# A minibinder at a helical surface, mutation by mutation

The starting design is a 93-residue helical minibinder that sits against a largely helical face of its target, a nucleotide modification associated domain-containing protein.

Target sequence, which may be one domain of the full protein: MPQKTDTINEYDAILKELRALMIAKNVDYGDSWRKMRLPSITDQIIVKAYRIRSLEESKEPPKVSEGIESEYKDIINYCIFALIKLRESKVA

Starting binder sequence: GLSSKEKEKQAEKLLKKADKAIKDLIKEVKKKDKKLAKRLVKLRKFVQKNKKDPKFKKIFMGFPKIESKMLSVDYLLFLVFAAVEAFEDLKAQ

All structures and binding outcomes here are computed predictions, with no experimental measurements behind them.

The binder's fourth helix provides much of the interface. Its D74 pairs with target K48, its F78 lies among target Y29, W33, M36 and Y78, and its E85, E88 and D89 gather around target R37. Alongside, the first two helices and their connecting loop cover the target helix bearing D43, V47, Y50 and R51. Each design is made from the best one so far, the incumbent, and compared with it.

## 1. L77F

Binder L77, in helix 4, rests against target Q44 and V47. The prediction is that L77F may leave the binder about as potent as the incumbent, so the mutation is not kept.

The phenylalanine only grazes Q44, and binder D74 loses its backbone hydrogen bond to target Q44 and its packing against K48. These losses do not explain the neutral result, though they suggest some slack in this patch.

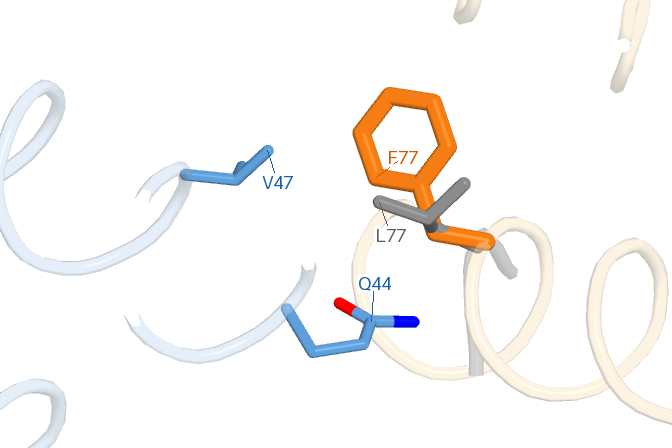
Binder mutation L77F, with the old side chain in gray, the new one in orange, and target Q44 and V47 in blue. Only one of the repeated predictions is pictured each time, with dashes for its possible hydrogen bonds; a bond that most other predictions lack is treated as absent in the text.

## 2. D33V, L77H, F78V and E85Q

Binder D33, in the loop after helix 1, hydrogen-bonds to target Y50. On helix 4, L77 touches target Q44 and V47, F78 meets the aromatic cluster around target W33, and E85 hydrogen-bonds to target S40 and the R37 backbone. With these mutations included, the binder is expected to underperform the incumbent by a wide margin.

No reliable binding arrangement emerges. Shrinking F78 and removing the D33 carboxylate are both plausible causes, but their effects cannot be separated from the others.

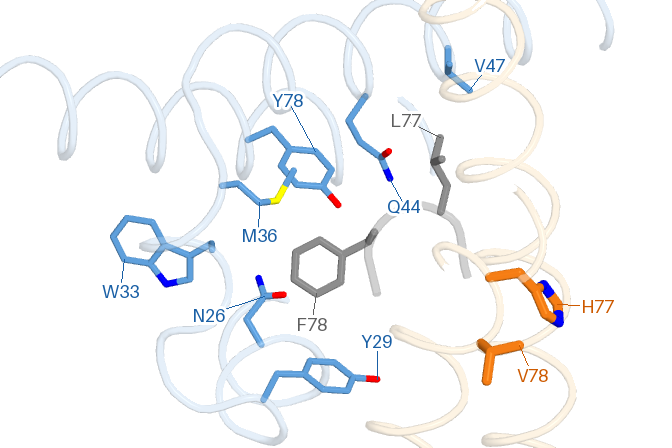
F78V and L77H, laid onto the incumbent's pose, near target Y29, W33, M36, Q44, V47 and Y78.

## 3. E28H, D74G, L79I and D89H

Binder E28, on helix 1, forms a salt bridge with target R51. On helix 4, D74 and D89 do the same with target K48 and R37, while L79 brushes target Y29. If these mutations are made, the binder is predicted to bind much worse.

Its placement on the target becomes uncertain. Stripping out acids that face basic residues probably costs electrostatic attraction, and glycine may also loosen the helix.

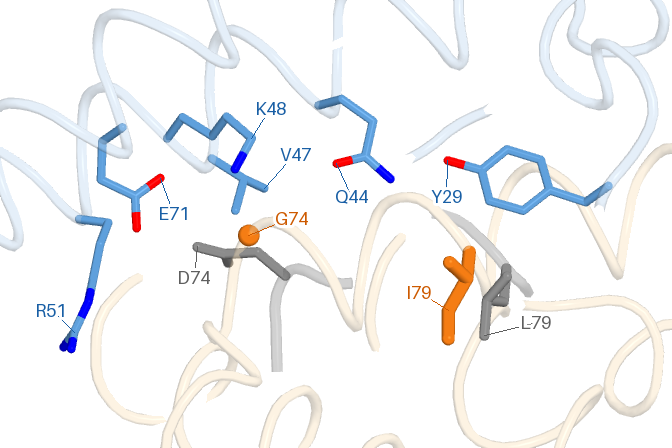
D74G and L79I with target Y29, Q44, V47, K48, R51 and E71.

## 4. F63N

Binder F63, in helix 3, makes only glancing contact with target S32. With F63N, modelled target engagement is comparable to the incumbent's, and the incumbent stays.

The asparagine just reaches target D28, which binder P64 no longer rests against. Binder D74 gains a salt bridge with target R51 but gives up its backbone hydrogen bond to Q44 and its packing on K48. Position 63 seems peripheral in this design.

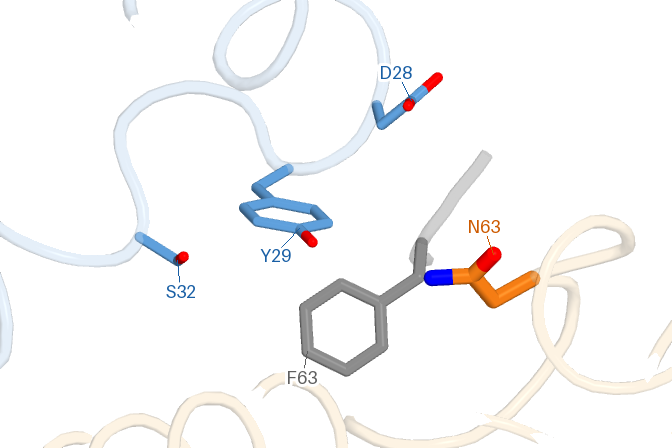
F63N beside target D28, Y29 and S32.

## 5. D33L

The binder's loop residue D33 both lies against target Y50 and hydrogen-bonds to it. By the prediction, D33L probably makes a far worse binder.

There is no dependable pose to inspect. Leucine is close to aspartate in size but has no side-chain hydrogen-bonding group, so I suspect the polar contact matters, perhaps along with aspartate's influence on the loop's shape.

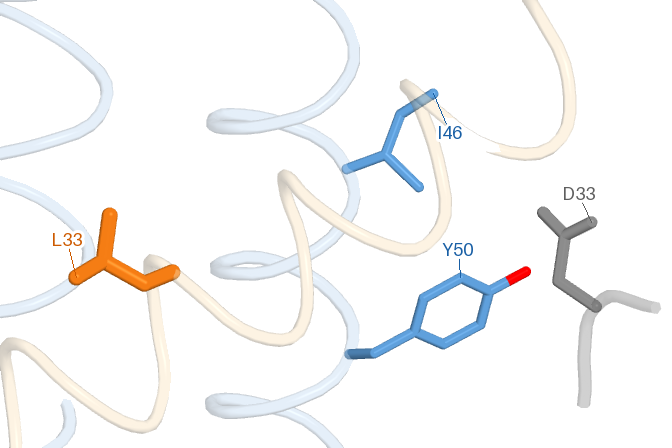
D33L, superimposed on the incumbent's pose, with target I46 and Y50.

## 6. A82E

Binder A82, in helix 4, sets its methyl group against target S32. In this model, A82E appears to leave the binder worse at binding the target.

The complex is too uncertain to assign new contacts. A long, charged side chain may simply not fit where the helix comes this close to the target.

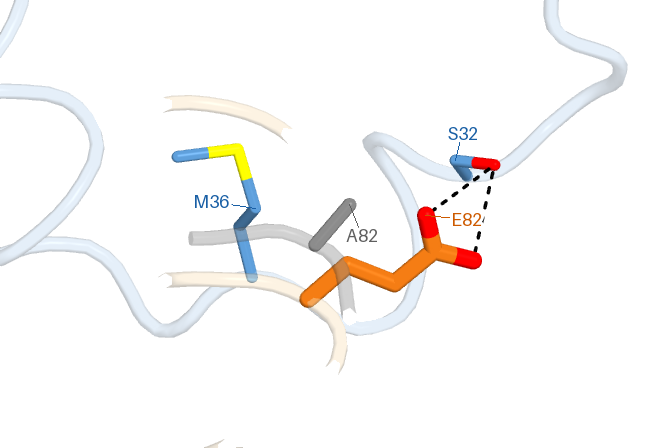
A82E next to target S32 and M36.

## 7. V29W, D74E, L79F and A82W

Binder V29, in helix 1, skims target Y50. On helix 4, D74 engages target Q44 and K48, L79 lightly touches target Y29, and A82 meets target S32. Together these mutations may render the binder far less potent than the incumbent, as computed.

No convincing pose is found. Every replacement is larger than the original, which makes crowding a reasonable guess without identifying any one culprit.

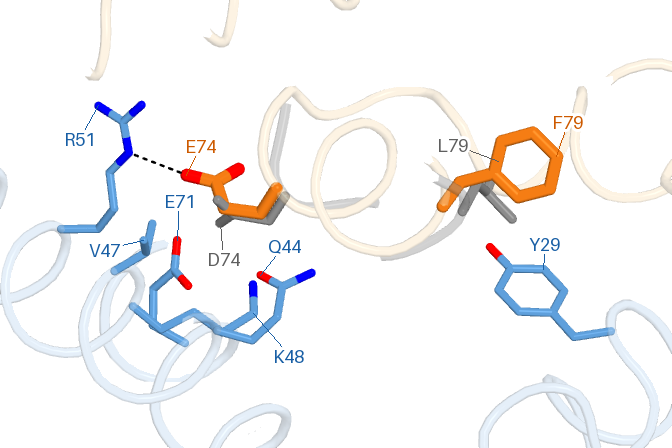
D74E and L79F with target Y29, Q44, V47, K48, R51 and E71.

## 8. D33T, F78Y, A82L and E85R

Binder D33 holds target Y50 from the loop. Along helix 4, F78 sits in the target's aromatic cluster, A82 against target S32, and E85 against target M36, R37 and S40. As long as this set is included, the binder is predicted to underperform the incumbent.

The new contacts cannot be read with confidence. An arginine facing target R37 could be repelled, although the changes at binder positions 33 and 82 are suspects too, given the earlier single mutations there.

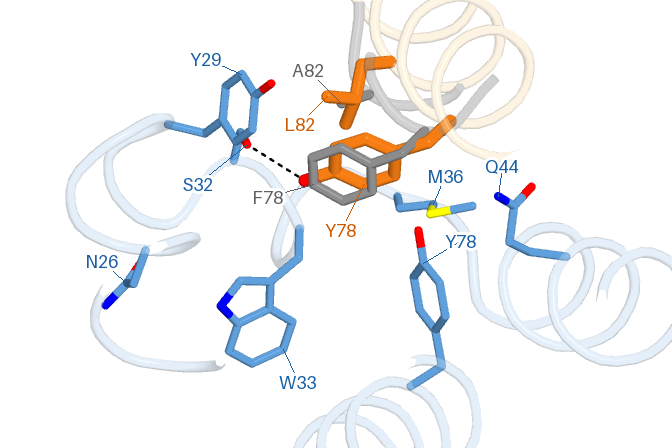
F78Y and A82L among target Y29, S32, W33, M36 and Y78.

## 9. D33Y

This mutation puts an aromatic ring in place of the binder's loop aspartate that hydrogen-bonds to target Y50. If D33Y is made, the binder is expected to bind worse.

It does not settle into a well-defined position. Tyrosine can stack and hydrogen-bond, but its hydroxyl lies much farther from the backbone and presumably cannot stand in for the short carboxylate.

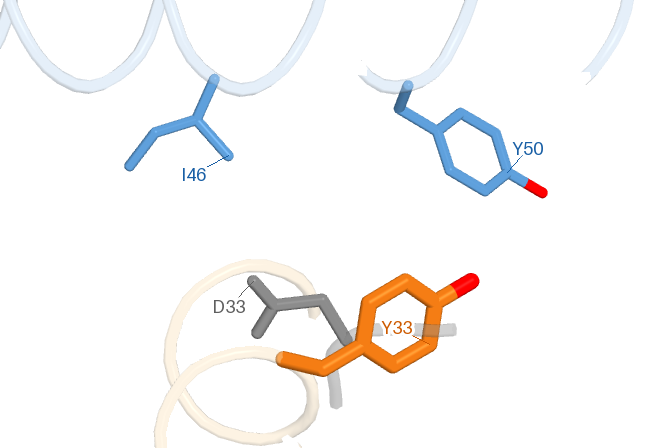
D33Y near target I46 and Y50.

## 10. K32S, F63Y, Y75L and A82Y

Binder K32, in helix 1, lies along target Y50, and F63, in helix 3, grazes target S32. On helix 4, Y75 contacts target Y29 and A82 contacts target S32. The computed effect of these mutations is reduced target engagement relative to the incumbent.

The pose is again unresolved. Shorter side chains at binder positions 32 and 75 may give up packing, while tyrosine may be too bulky at 82.

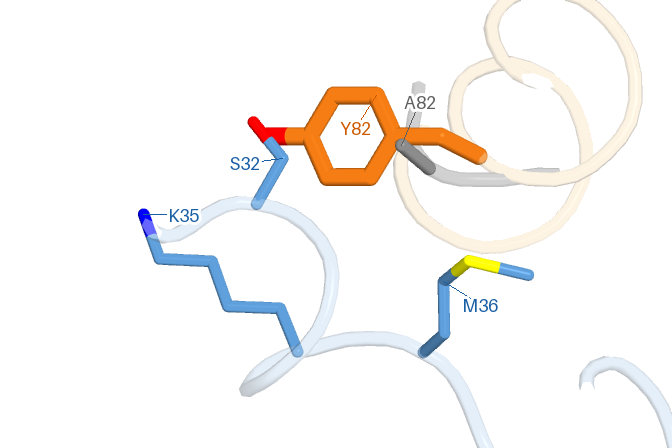
A82Y with target S32, K35 and M36.

## 11. D33P

Here proline replaces binder D33, the loop's hydrogen-bonding partner for target Y50. The prediction marks D33P as probably a worse binder.

No trustworthy interface results. Proline removes the carboxylate and restricts the backbone. Since leucine, tyrosine and proline each lose ground on their own, the simplest reading is that aspartate supplies something they all lack.

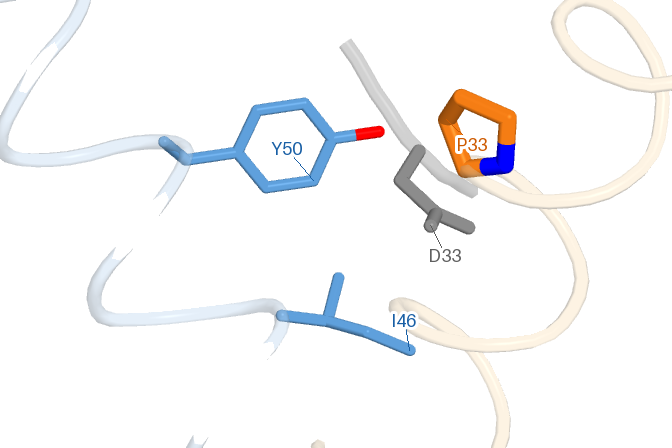
D33P beside target I46 and Y50.

## 12. D89Q

Binder D89, near the end of helix 4, forms a salt bridge with target R37. In this model, D89Q appears to leave the binder poorer at binding the target.

Its docking is uncertain. Glutamine is polar but neutral, so the charge itself probably matters, even with binder E88 still nearby. The starting design remains the incumbent.

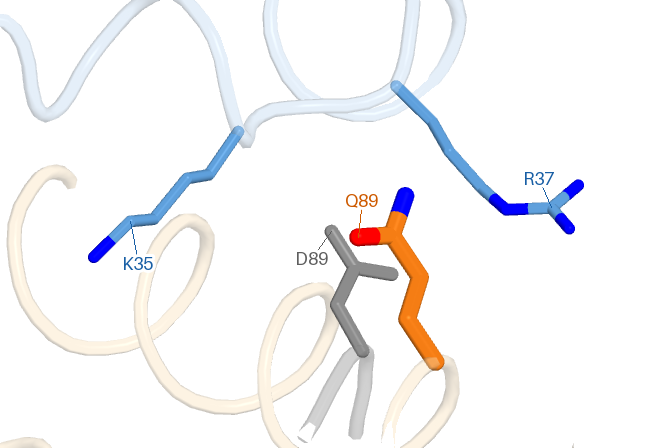
D89Q with target K35 and R37.

## 13. K32R

Binder K32, in helix 1, leans on target Y50 without a polar partner on the target. K32R is predicted to render the binder more potent than the incumbent.

The arginine keeps Y50, and also lies against target R53, hydrogen-bonds to S54 and forms a salt bridge with E57. Its longer reach and broad guanidinium group probably let it engage polar residues that lysine misses. K32R is carried forward in the new incumbent.

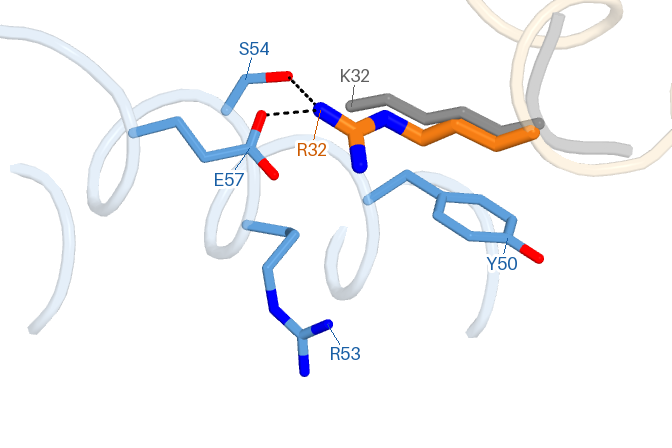
K32R with target Y50, R53, S54 and E57.

## 14. F78H

In the new incumbent, binder F78 on helix 4 nestles against target S32, W33 and M36. With F78H included, the binder is expected to outbind the incumbent.

The histidine packs against target W33, M36 and Y78, and hydrogen-bonds to target S32, Y78 and the W33 backbone. The pocket looks greasy but offers polar groups, which a nitrogen-containing ring can plausibly satisfy better than phenylalanine.

Elsewhere, binder E28 and D74 gain salt bridges with target R51, though that aspartate also comes near the like-charged target E71 and loses a hydrogen bond to target Y78. Binder L25 and F81 slip off target V47 and Q44, respectively. F78H joins K32R in the incumbent.

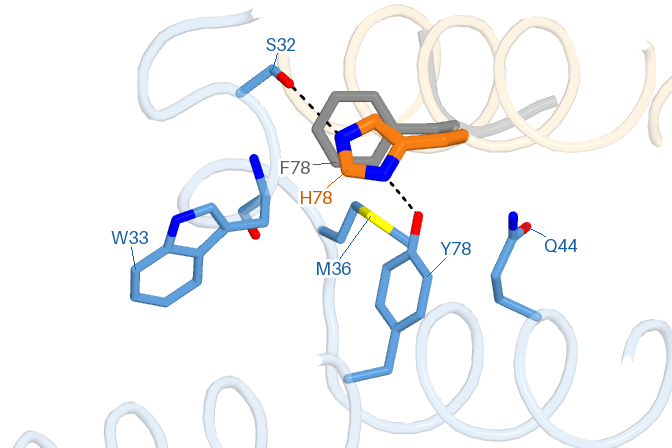
F78H among target S32, W33, M36, Q44 and Y78.

## 15. L36V

Binder L36, in helix 2, spans target D43, I46 and Y50. If L36V is made, the binder is predicted to bind worse.

Valine reaches only I46. Binder L25 and R39 pick up packing against target V47 and D43, apparently too little to make up for the shorter side chain. Leucine stays.

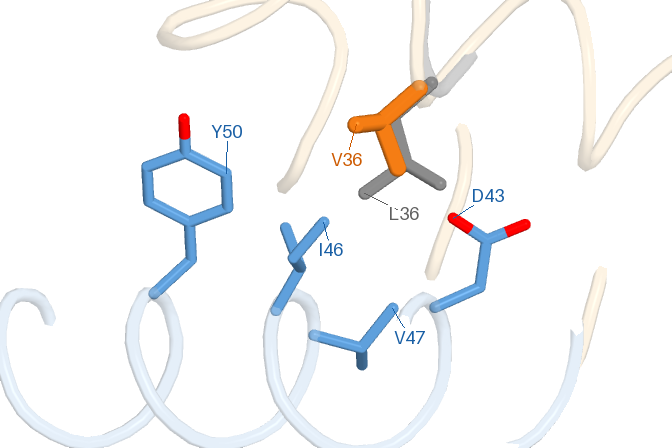
L36V facing target D43, I46, V47 and Y50.

## 16. L77M

In the incumbent, binder L77 on helix 4 rests on target Q44. With L77M, modelled target engagement is reduced.

Methionine scarcely meets Q44, although binder L25 and F81 regain target V47 and Q44. Phenylalanine also loosens the Q44 contact in design 1, with no evident penalty in that earlier background, so the contacts alone do not explain this result. The mutation is dropped.

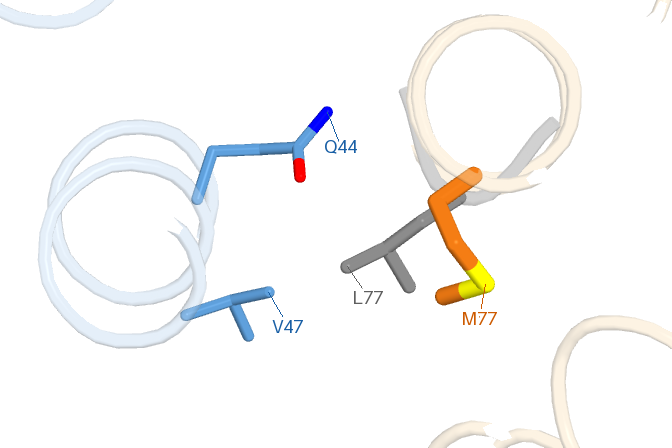
L77M near target Q44 and V47.

## 17. E28D, R32Y, P64H and E85D

On binder helix 1, E28 pairs with target R51, and R32 engages target Y50, S54 and E57. The binder's loop residue P64 touches target Y29, and E85 on helix 4 hydrogen-bonds to target S40 and the R37 backbone. In this model, the combination appears to leave the binder better at binding the target.

Binder Y32 lies against target Y50 and hydrogen-bonds to E57. Binder D85 retains the glutamate's hydrogen bonds and adds packing on target M36, while binder D28 and H64 make no stable target contact. Binder L25, F63 and K65 now meet target V47, K35 and D28, respectively. The shorter acid at 85 may let the binder seat more closely, but no mutation can be credited alone. All four are kept.

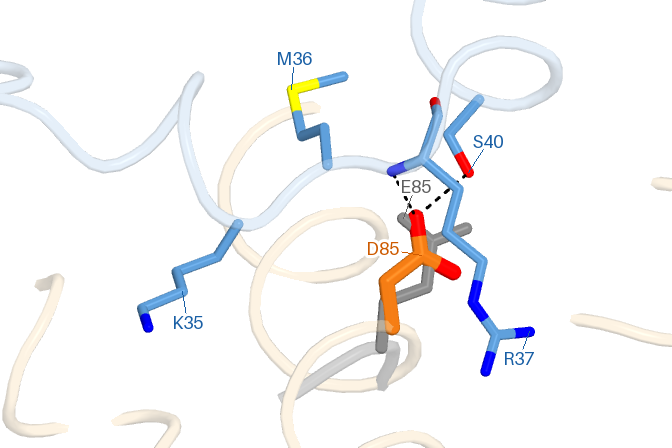
E85D with target K35, M36, R37 and S40.

## The final design

Design 17 is the best overall and is predicted to bind far better than the starting design, from which it differs by E28D, K32Y, P64H, F78H and E85D.

Final binder sequence: GLSSKEKEKQAEKLLKKADKAIKDLIKDVKKYDKKLAKRLVKLRKFVQKNKKDPKFKKIFMGFHKIESKMLSVDYLLHLVFAAVDAFEDLKAQ

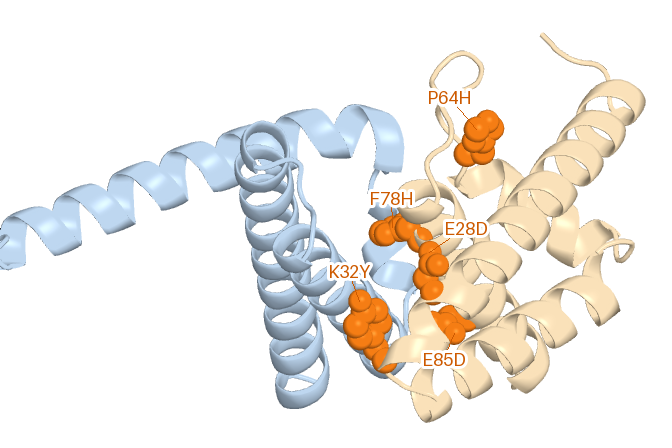
The whole final complex, with the target in pale blue, the binder in pale orange, and side chains that differ from the start as orange spheres.

## What this target wants from a binder

Along binder helix 4, the predictions favor a ring that can both pack and hydrogen-bond at position 78, where histidine improves on phenylalanine. They also favor a small residue at 82 and acids around target R37: D89 for its salt bridge, and aspartate or glutamate at 85 to reach the target backbone and S40. Binder D74 pairs with target K48 and R51, and binder Y75 and F81 supply aromatic packing, though none of these is tested alone.

Around target Y50, the predictions favor aspartate at binder position 33, the full reach of leucine at 36, and a residue at 32 that lies against the ring while offering a polar tip to target E57. Arginine does this as a single mutation, and tyrosine does it in combination.

The changes they discourage are hydrophobic residues or proline at binder position 33, a shorter side chain at 36, methionine at 77, a neutral amide at 89, and glutamate, or probably anything bulky, at 82.